# Fitting an antibody Fv to an FMN reductase-like protein

How can antibody loops grip a surface that mixes charged helix residues, small nonpolar side chains and exposed backbone? They must cover the nonpolar patches while giving partners to the polar groups they bury. The target here is an NADPH-dependent FMN reductase-like domain-containing protein from Actinomycetes.

Target sequence: MKIGVITGTTRPGNVGSFVGKWVAETLADRTDVTIVPVAVADFDLDLLNEPTHPGAANGNYENPKTQKWAAEIAQLDGFLFITPEYNAAPPAAFKNAFDLLFAEWTEKPVGFVGYSYHGAENAIKHWRDIVAIVKMKAVDSQVMLNLGTETVVDGKFQAAEGQAENLNKLLDEVISQLS

Starting Fv: VH: QVQLQESGPGLVAPSQSLSITCTVSGFSLTKSYVNWVRQPPGKGLEWLGMINPKGRTTYNSALKSRLSISKDNSKSQVFLKMNSLHTDDTARYYCARELSVRFAYWGQGTTVTVSS VL: DIVLTQSPASLSASVGETVTITCRASGNIGINLAWYQQKQGKSPQLLVYYADTLADGVPSRFSGSGSGTQYSLKINSLQPDDFGSYYCQHNTLGATFGGGTKLEIK

This is the structural model for those sequences.
Amino acid sequence: MKIGVITGTTRPGNVGSFVGKWVAETLADRTDVTIVPVAVADFDLDLLNEPTHPGAANGNYENPKTQKWAAEIAQLDGFLFITPEYNAAPPAAFKNAFDLLFAEWTEKPVGFVGYSYHGAENAIKHWRDIVAIVKMKAVDSQVMLNLGTETVVDGKFQAAEGQAENLNKLLDEVISQLS
Amino acid sequence: QVQLQESGPGLVAPSQSLSITCTVSGFSLTKSYVNWVRQPPGKGLEWLGMINPKGRTTYNSALKSRLSISKDNSKSQVFLKMNSLHTDDTARYYCARELSVRFAYWGQGTTVTVSS
Amino acid sequence: DIVLTQSPASLSASVGETVTITCRASGNIGINLAWYQQKQGKSPQLLVYYADTLADGVPSRFSGSGSGTQYSLKINSLQPDDFGSYYCQHNTLGATFGGGTKLEIK
């Protein structure tokens, strides 16, 4: 079973890449699943421009970048979405990457790791409504990282004590929902 | 302690089939990914295929028509079968346990020579 | 399918030197790249995963770097025990290895 650790921010040097790396490294020694880091930025995605709505495409996309993205998501059995909160909501680049696909998400479990001064609580609330549309299985727990006290030091995200335990519990819930 | 050990026939004639057994200990095949890799003498590493916890397989596309990977969870064994052998299939064959996009544990390997 | 191209194919260096081995991917693979060392007559050993995360027990004179399509393995202050072959590997839709780099002592 493969769990994608998805980071959705695209600017160089963004905090999300360090958070995503911390999540992946913290979970890397788990034996029950394979942890696969996936950065939206690496796919150079276009804004949705398919002639067929993704909900009707059944995995058949015309844009080659979307095809690569679809192949990446299709191989994953579950997800951890690593999300900031931009203007009380999910970041645009991550939302676009999500919107490009449909079938590749369906019936797969997802957990949320939020990062902001308040742990991205509002972004996660909207994410829960968004992923429900494509029938993903959002787990009840979430990890909320506070950028006021948890920062990047020497190129590594320094999570507060207890956050590694919280992250492992979140992954346990995601694993429990794997089909 | 995680351990993997390959066991194979040593010498096999061309056009016949190769069977290799990977015996594992220290982990459960019902929760693990096992990969097969070969290395011809003096050459690089070539991935052959993988079997996942549920028994699903993925193969190197160039060799897929000749490969079969299976396992017996109760015996802690993974099996590699390769049909229609050529002398080019002479190699050291490894099994390896995968953790999160890396082959963290390797067996010692077993050498198979394909020769008349 | 992703193809990994390692450079150089072989390299000679003296003890105490610093060397860099490169791996180029045919498409963007993010940080999903590992490095292995294989000493003569031995099984491969994991050195680095996630492009720059050192495996347990690997000396800090080894370091990985890169993302996207370009990756490097750097070995500072070469020791006699470091010569052998080095392989990069990508593993998300099945595995593929680079062609290898043979590191020989001058």
């Amino acid at each position: 079973m493969k769990i994608g650790v998805i980071t959705g921010t695209t600017r160089p040097g963004n905090v999300g890449s360090f958070v995503g790396k911390w999540v992946a490294e913290t979970l890397a020694d788990r034996t029950d699943v394979t942890i696969v880091p996936v950065a939206v930025a690496d796919f150079d995605l276009d804004l949705l421009n398919e002639p067929t709505h993704p909900g009707a495409a059944n995995g058949n996309y015309e844009n080659p970048k979307t095809q690569k993205w679809a192949a990446e998501i299709a191989q994953l059995d579950g997800f951890l979405f690593i999300t900031p909160e931009y203007n009380a909501a999910p970041p645009a680049a991550f939302k676009n990457a999500f919107d490009l696909l449909f079938a590749e998400w369906t019936e797969k479990p997802v957990g949320f790791v939020g990062y902001s001064y308040h742990g991205a609580e509002n972004a996660i609330k909207h994410w829960r409504d968004i992923v429900a549309i494509v029938k993903m299985k959002a787990v009840d727990s979430q990890v909320m990282l506070n950028l006021g006290t948890e920062t990047v030091v020497d190129g590594k995200f320094q999570a507060a004590e207890g956050q590694a335990e919280n992250l492992n519990k979140l992954l346990d819930e995601v694993i429990s929902q794997l089909s | 302690q995680v351990q993997l050990q390959e066991s194979g026939p040593g010498l096999v004639a061309p056009s016949q089939s190769l069977s290799i057994t990977c015996t594992v200990s220290g982990f459960s095949l019902t929760k693990s990914y096992v990969n097969w890799v070969r290395q011809p003498p003096g050459k690089g590493l070539e991935w052959l295929g993988m079997i996942n916890p549920k028994g699903r397989t993925t193969y190197n596309s160039a060799l897929k028509s000749r490969l079969s990977i299976s396992k017996d969870n109760s015996k802690s064994q993974v099996f590699l079968k390769m049909n229609s052998l050529h002398t080019d299939d002479t190699a050291r064959y490894y099994c390896a346990r995968e953790l999160s996009v890396r082959f963290a544990y390797w067996g010692q390997g077993t050498t198979v020579t394909v020769s008349s | 399918d992703i193809v990994l191209t390692q450079s150089p194919a072989s390299l000679s260096a003296s003890v105490g030197e610093t060397v860099t081995i490169t791996c180029r991917a045919s498409g963007n693979i993010g940080i999903n790249l590992a490095w292995y060392q294989q000493k003569q007559g031995k099984s491969p050993q994991l050195l680095v995963y996630y492009a720059d995360t050192l495996a347990d027990g690997v000396p800090s004179r080894f370091s990985g770097s890169g993302s996207g399509t370009q990756y490097s393995l750097k070995i500072n202050s070469l020791q006699p025990d470091d010569f052998g072959s080095y392989y990069c590997q990508h593993n998300t839709l099945g595995a593929t290895f680079g062609g290898g780099t043979k590191l020989e002592i001058k």

Numbering is sequential along each chain; binder residues are marked VH or VL, and all others belong to the target. Every structure and outcome here comes from a predictive model, not an experiment. Each variant is compared with the parent sequence, the best design so far.

## VL N32Y

Problem: What happens when an aromatic ring replaces this CDR-L1 amide?

Solution: The variant is far less likely to bind, by the model. VL Asn32 hydrogen-bonds to the backbone of target Pro37, and tyrosine may be too bulky there. No reliable pose emerges.

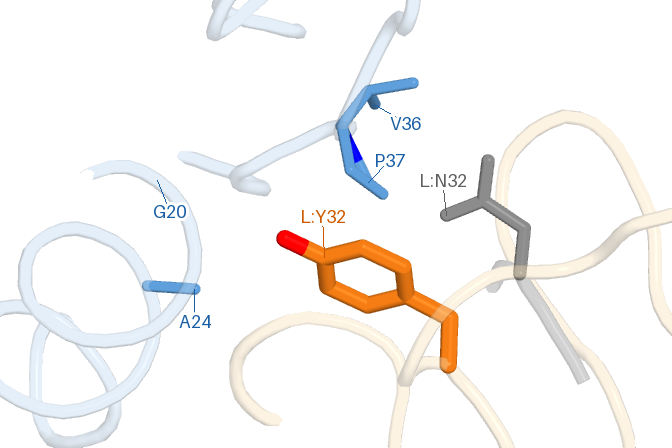
VL N32Y near target Val36 and Pro37, with the old side chain gray, the new one orange and target residues blue. These views use one predicted model apiece and draw its polar contacts as dashes; the text counts only contacts that most of the models share.

## VH R97H, VH S100V and VL I31G

Problem: How do two CDR-H3 substitutions fare alongside a CDR-L1 glycine?

Solution: The model finds binding far less likely and cannot settle on a pose. In the parent sequence, VH Arg97 touches Thr31, VH Ser100 hydrogen-bonds to the Ala28 and Ile35 backbone, and VL Ile31 rests against Lys21 and Pro37. Disturbing any of these could be responsible.

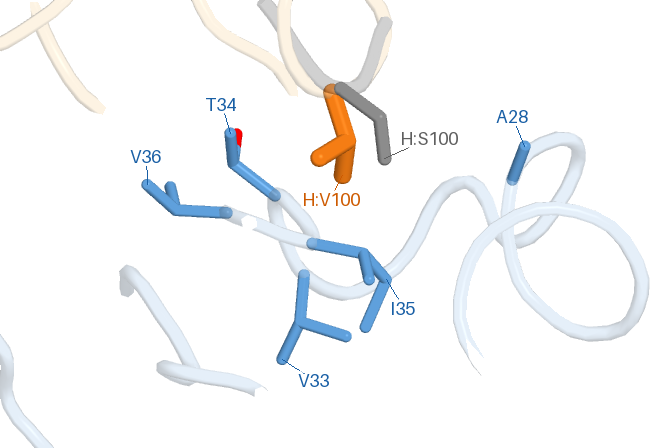
VH S100V overlaid on the parent pose, near target Ala28 and Ile35.

## VH V101L

Problem: What does one extra carbon do at this CDR-H3 position?

Solution: It makes binding more likely, by the model. Valine only grazes target strand residues Thr34, Ile35 and Val36, whereas leucine packs against Thr34 and Val36, probably thanks to its longer reach. This variant becomes the parent sequence.

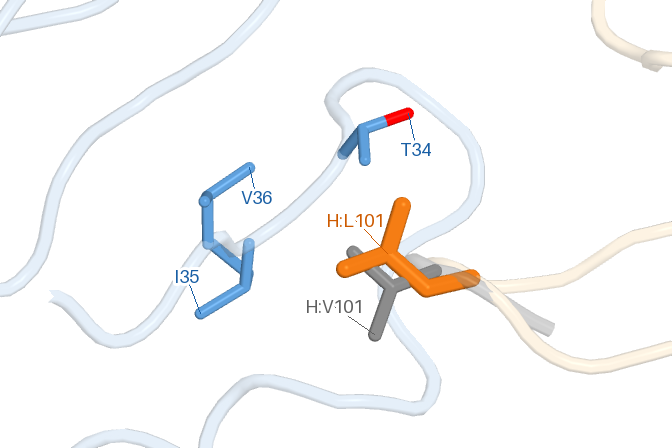
VH V101L beside target Thr34, Ile35 and Val36.

## VL G94K

Problem: What follows when a CDR-L3 glycine becomes lysine?

Solution: Predicted binding becomes far less likely, with no dependable pose. VL Gly94 has no steady target contact, so contacts do not explain this; the loop may need glycine's flexibility.

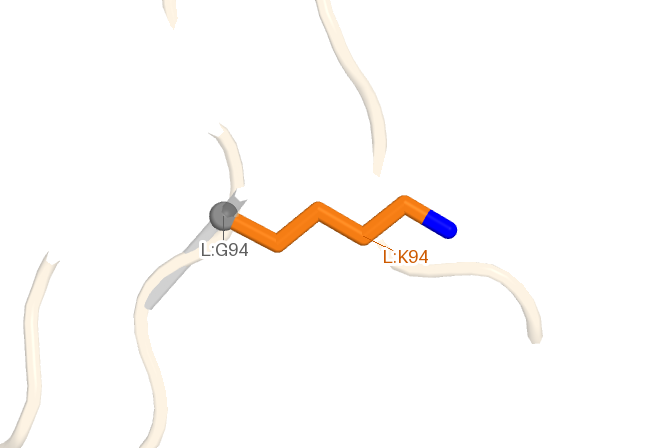
VL G94K overlaid on the parent pose, with no target residue close enough to draw.

## VH S100K

Problem: How does a long, charged side chain compare with serine in CDR-H3?

Solution: By the model, this variant is far less likely to bind, and its placement is uncertain. VH Ser100 nestles against target Ala28 and Ile35, bonding to their backbone in a space probably too tight for lysine.

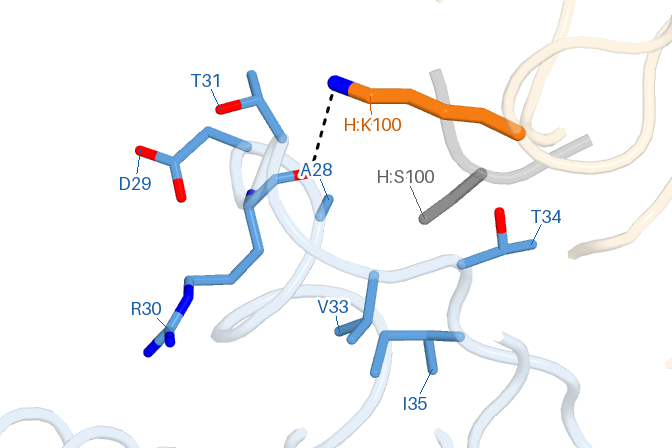
VH S100K near target Ala28, Asp29 and Ile35.

## VH Y33W, VL D52I and VL L93P

Problem: What comes of a larger CDR-H1 ring, a nonpolar CDR-L2 residue and a CDR-L3 proline?

Solution: Together they make binding far less likely in the model, leaving no trustworthy pose. VH Tyr33 hydrogen-bonds to the Met1 backbone, VL Asp52 forms a salt bridge with Lys21 despite nearby Glu25, and VL Leu93 brushes Gln75. Isoleucine cannot keep that bridge, but the individual effects remain unknown.

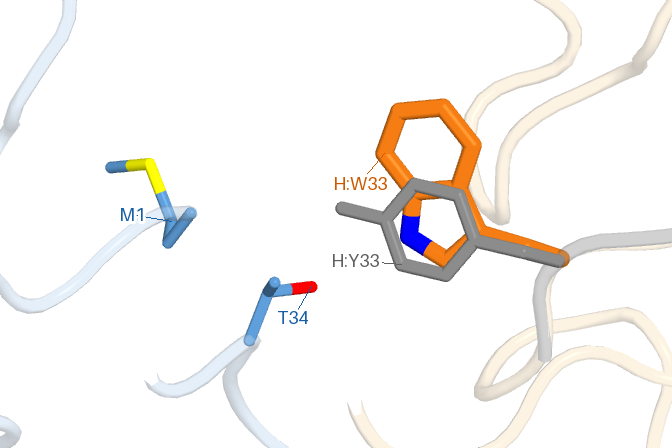
VH Y33W overlaid on the parent pose, near target Met1 and Thr34.

## VH R102Y

Problem: Can tyrosine stand in for this CDR-H3 arginine?

Solution: The model rates the variant far less likely to bind and cannot place it reliably. VH Arg102 hydrogen-bonds to the Ala28 backbone and pairs with negatively charged Asp29. Losing the positive charge is a plausible cause.

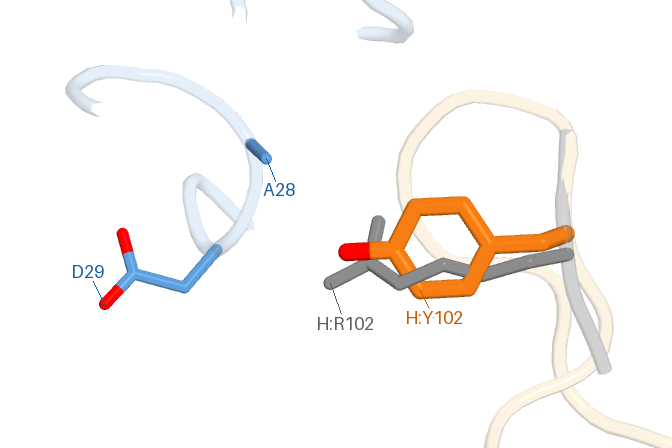
VH R102Y beside target Ala28 and Asp29.

## VL Y50W and VL L93I

Problem: What if a CDR-L2 ring grows while a CDR-L3 side chain shifts its branch?

Solution: Binding is predicted to be far less likely, and the pose is unresolved. VL Tyr50 lies against Ala24, Ala28 and Pro37 and hydrogen-bonds to the Ile35 backbone, while VL Leu93 only skims Gln75. Tryptophan is the likelier cause, though it is not tested alone.

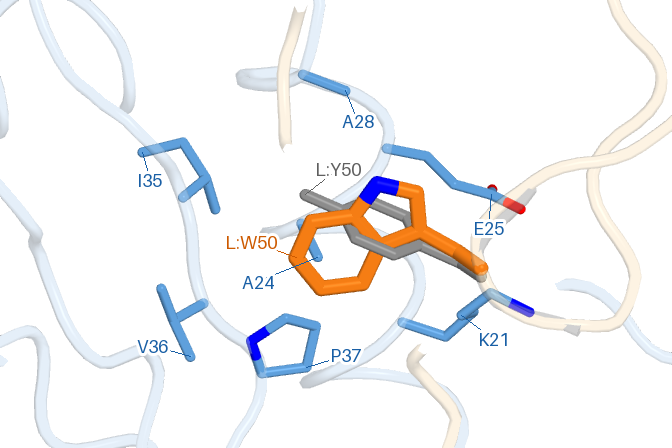
VL Y50W overlaid on the parent pose, near target Ala24, Ile35 and Pro37.

## VH L99H

Problem: How does a polar ring compare with this CDR-H3 leucine?

Solution: The variant is far less likely to bind, according to the model. Histidine keeps leucine's packing against Thr31 and adds hydrogen bonds to the Ala28 and Arg30 backbone, so contacts do not explain the drop. Perhaps those bonds fail to repay the cost of shedding water.

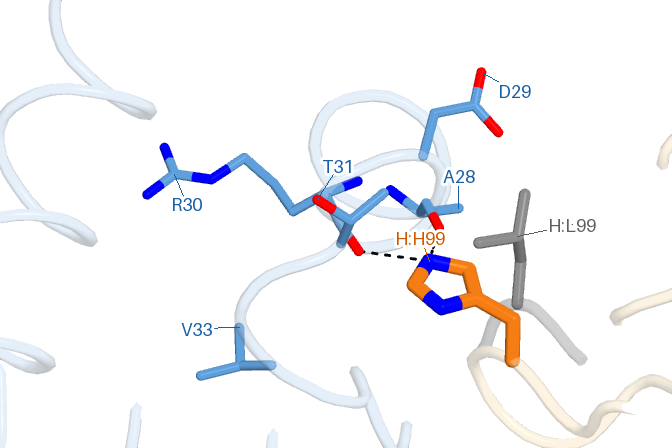
VH L99H near target Ala28, Arg30 and Thr31.

## VL N28F, VL G30N and VL Y50R

Problem: What do two larger CDR-L1 residues and a CDR-L2 arginine bring?

Solution: They leave the Fv far less likely to bind, by the model, and without a clear pose. VL Asn28 hydrogen-bonds to the backbone of Asp42, which VL Gly30 grazes, and VL Tyr50 spans the target's helix and strand. Either patch could account for the loss.

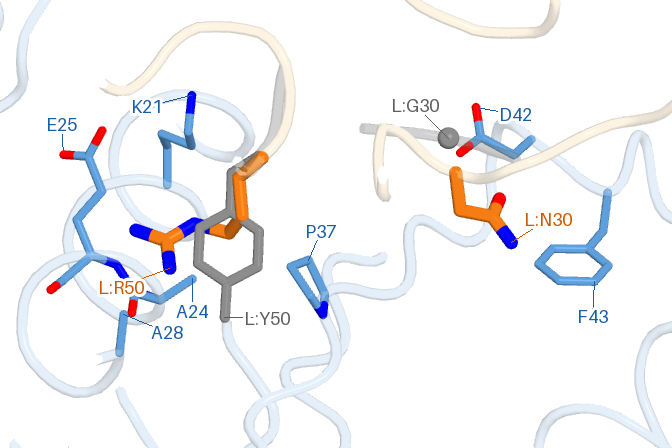
VL Y50R and G30N overlaid on the parent pose, near target Ala24, Pro37 and Asp42.

## VL T53N

Problem: What happens when an amide replaces a CDR-L2 hydroxyl?

Solution: Modelled binding is far less likely, with no settled arrangement. VL Thr53 touches and hydrogen-bonds to Glu25 on the target helix. Asparagine can also donate a hydrogen bond, but perhaps at an unsuitable distance or angle.

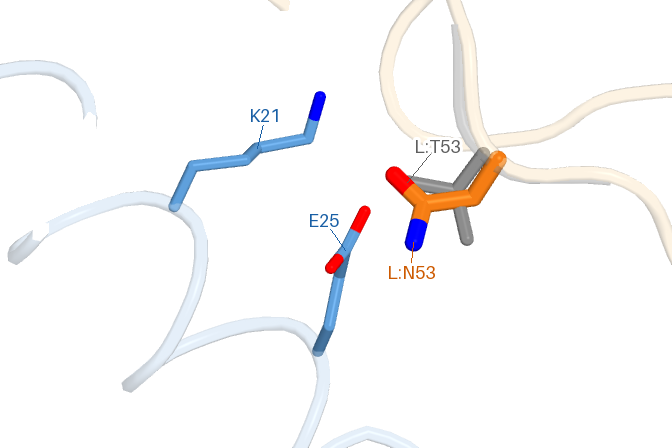
VL T53N overlaid on the parent pose, near target Lys21 and Glu25.

## VH S32A, VH V34I and VL T53S

Problem: How do small changes to CDR-H1 and CDR-L2 add up?

Solution: The model finds this variant more likely to bind. VL Ser53 keeps the hydrogen bond and packing with Glu25, suggesting that a short hydroxyl side chain suffices. Neither VH position steadily contacts the target before or after, so the gain is unexplained. All three substitutions enter the parent sequence.

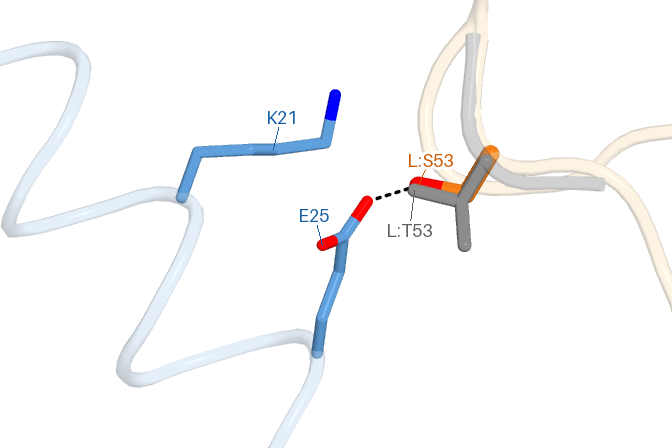
VL T53S beside target Lys21 and Glu25.

## VL I31Y, VL Y50I and VL D52Q

Problem: What if CDR-L1 and CDR-L2 trade isoleucine and tyrosine, and an acid becomes an amide?

Solution: Binding becomes far less likely, by the model, and no convincing pose remains. The substitutions alter VL Ile31's fit against Lys21 and Pro37, remove VL Tyr50's broadly packed ring, and neutralize VL Asp52, the salt-bridge partner of Lys21. Their effects cannot be separated.

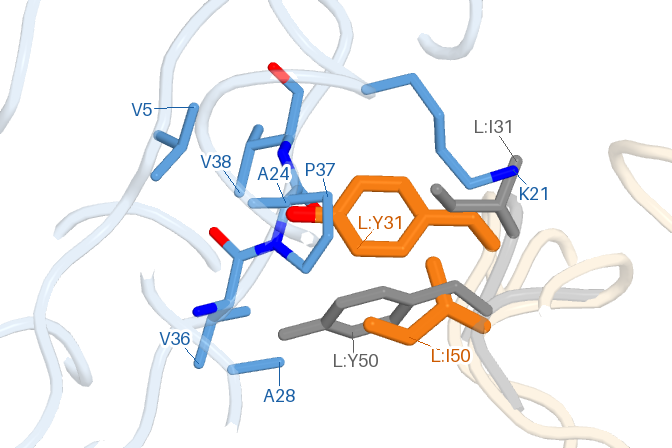
VL Y50I and I31Y overlaid on the parent pose, near target Lys21, Ala24 and Pro37.

## VH R97K and VH L99F

Problem: How does CDR-H3 respond to a different cation and an aromatic ring?

Solution: The pair is predicted to make binding far less likely. Both original residues touch Thr31, VH Arg97 only lightly. The variant adopts a different pose, in which VH Phe99 packs against Asp140 and VH Lys97 grazes it, suggesting a poor fit in the original arrangement.

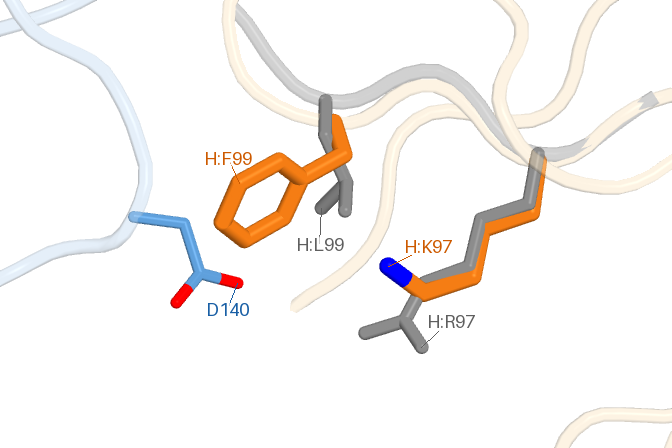
VH L99F and R97K near target Asp140, with the parent binder overlaid on the new pose.

## VH N52D and VH E98Q

Problem: What results from adding a negative charge to CDR-H2 and removing one from CDR-H3?

Solution: By the model, the Fv is more likely to bind. VH position 52 still makes no steady contact, and VH Gln98 now just brushes Thr34. Meanwhile, VH Leu99 loses its Thr31 packing and VH Ser100 its Ala28 hydrogen bond, so contacts do not account for the gain. Both substitutions are carried forward.

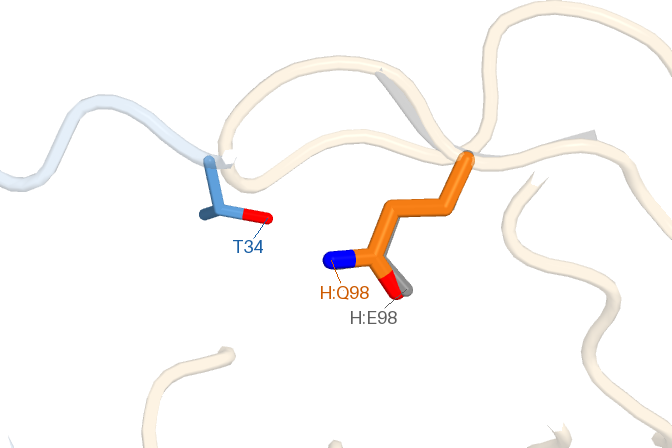
VH E98Q beside target Thr34.

## VH R97L

Problem: What does a nonpolar residue do in place of this CDR-H3 arginine?

Solution: The model judges binding less likely. Arginine's light touch on Thr31 disappears, and VH Phe27 and VH Leu99 pack there instead. VL Tyr50 loses its packing against Lys21 and Ala28, which may outweigh those additions.

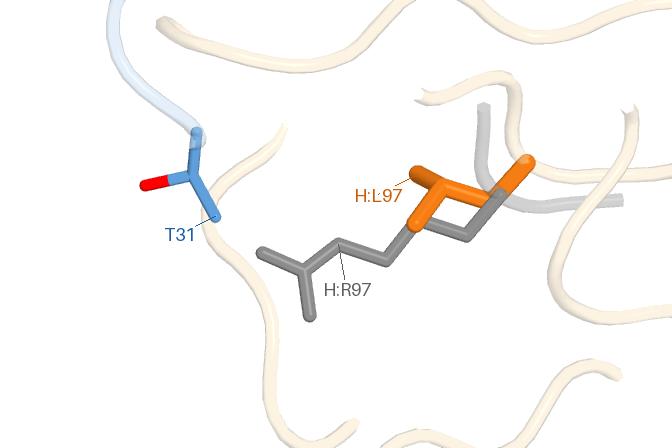
VH R97L near target Thr31.

## VH Y33E, VH L101F and VL Y50P

Problem: How do a CDR-H1 acid, a CDR-H3 ring and a CDR-L2 proline fare together?

Solution: This variant is far less likely to bind in the model, which gives no firm pose. It replaces VH Tyr33, bonded to the Met1 backbone; VH Leu101, against Thr34 and Val36; and VL Tyr50, which covers much of the helix face. Proline may be especially disruptive, but its effect is not isolated.

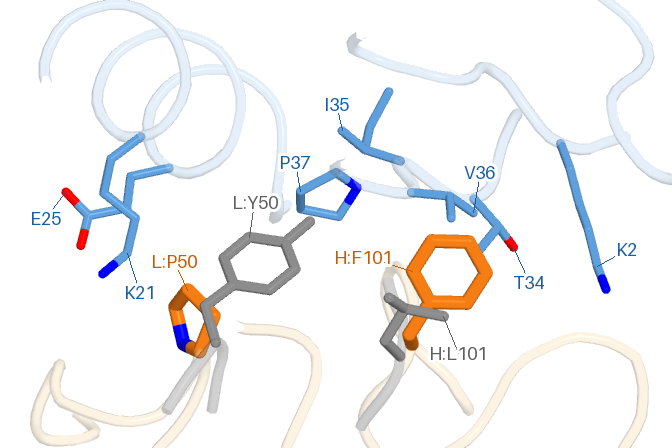
VL Y50P and VH L101F overlaid on the parent pose, near target Lys21, Thr34, Val36 and Pro37.

## What this target asks of a binder

The best design carries VH S32A, V34I, N52D, E98Q and V101L, plus VL T53S. By the model, it is far more likely to bind than the starting Fv, and its interface is confidently predicted.

Final Fv: VH: QVQLQESGPGLVAPSQSLSITCTVSGFSLTKAYINWVRQPPGKGLEWLGMIDPKGRTTYNSALKSRLSISKDNSKSQVFLKMNSLHTDDTARYYCARQLSLRFAYWGQGTTVTVSS VL: DIVLTQSPASLSASVGETVTITCRASGNIGINLAWYQQKQGKSPQLLVYYADSLADGVPSRFSGSGSGTQYSLKINSLQPDDFGSYYCQHNTLGATFGGGTKLEIK

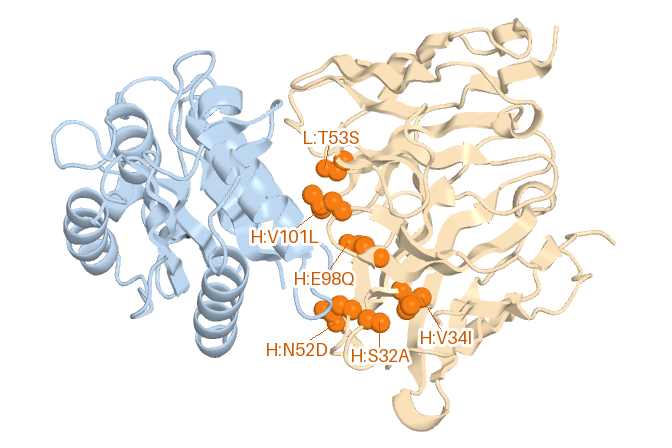
The final complex, with the target pale blue, the binder pale orange and side chains that differ from the start as orange spheres.

Along the target strand, the predictions favor a small, polar VH Ser100 at the Ile35 backbone and an aliphatic VH Leu101 reaching Thr34 and Val36. VL Tyr50 links strand and helix, with VL Ile31 packing nearby and VH Tyr33 bonding to Met1, although these three are only ever changed alongside other residues.

For the target's charges, the predictions favor complementary partners: VH Arg102 for Asp29, VL Asp52 for Lys21, and a short hydroxyl side chain at VL position 53 for Glu25. They disfavor added bulk at VL positions 32 and 94 and VH position 100, histidine at VH position 99, and the uncharged replacements tried for VH Arg97 and VH Arg102.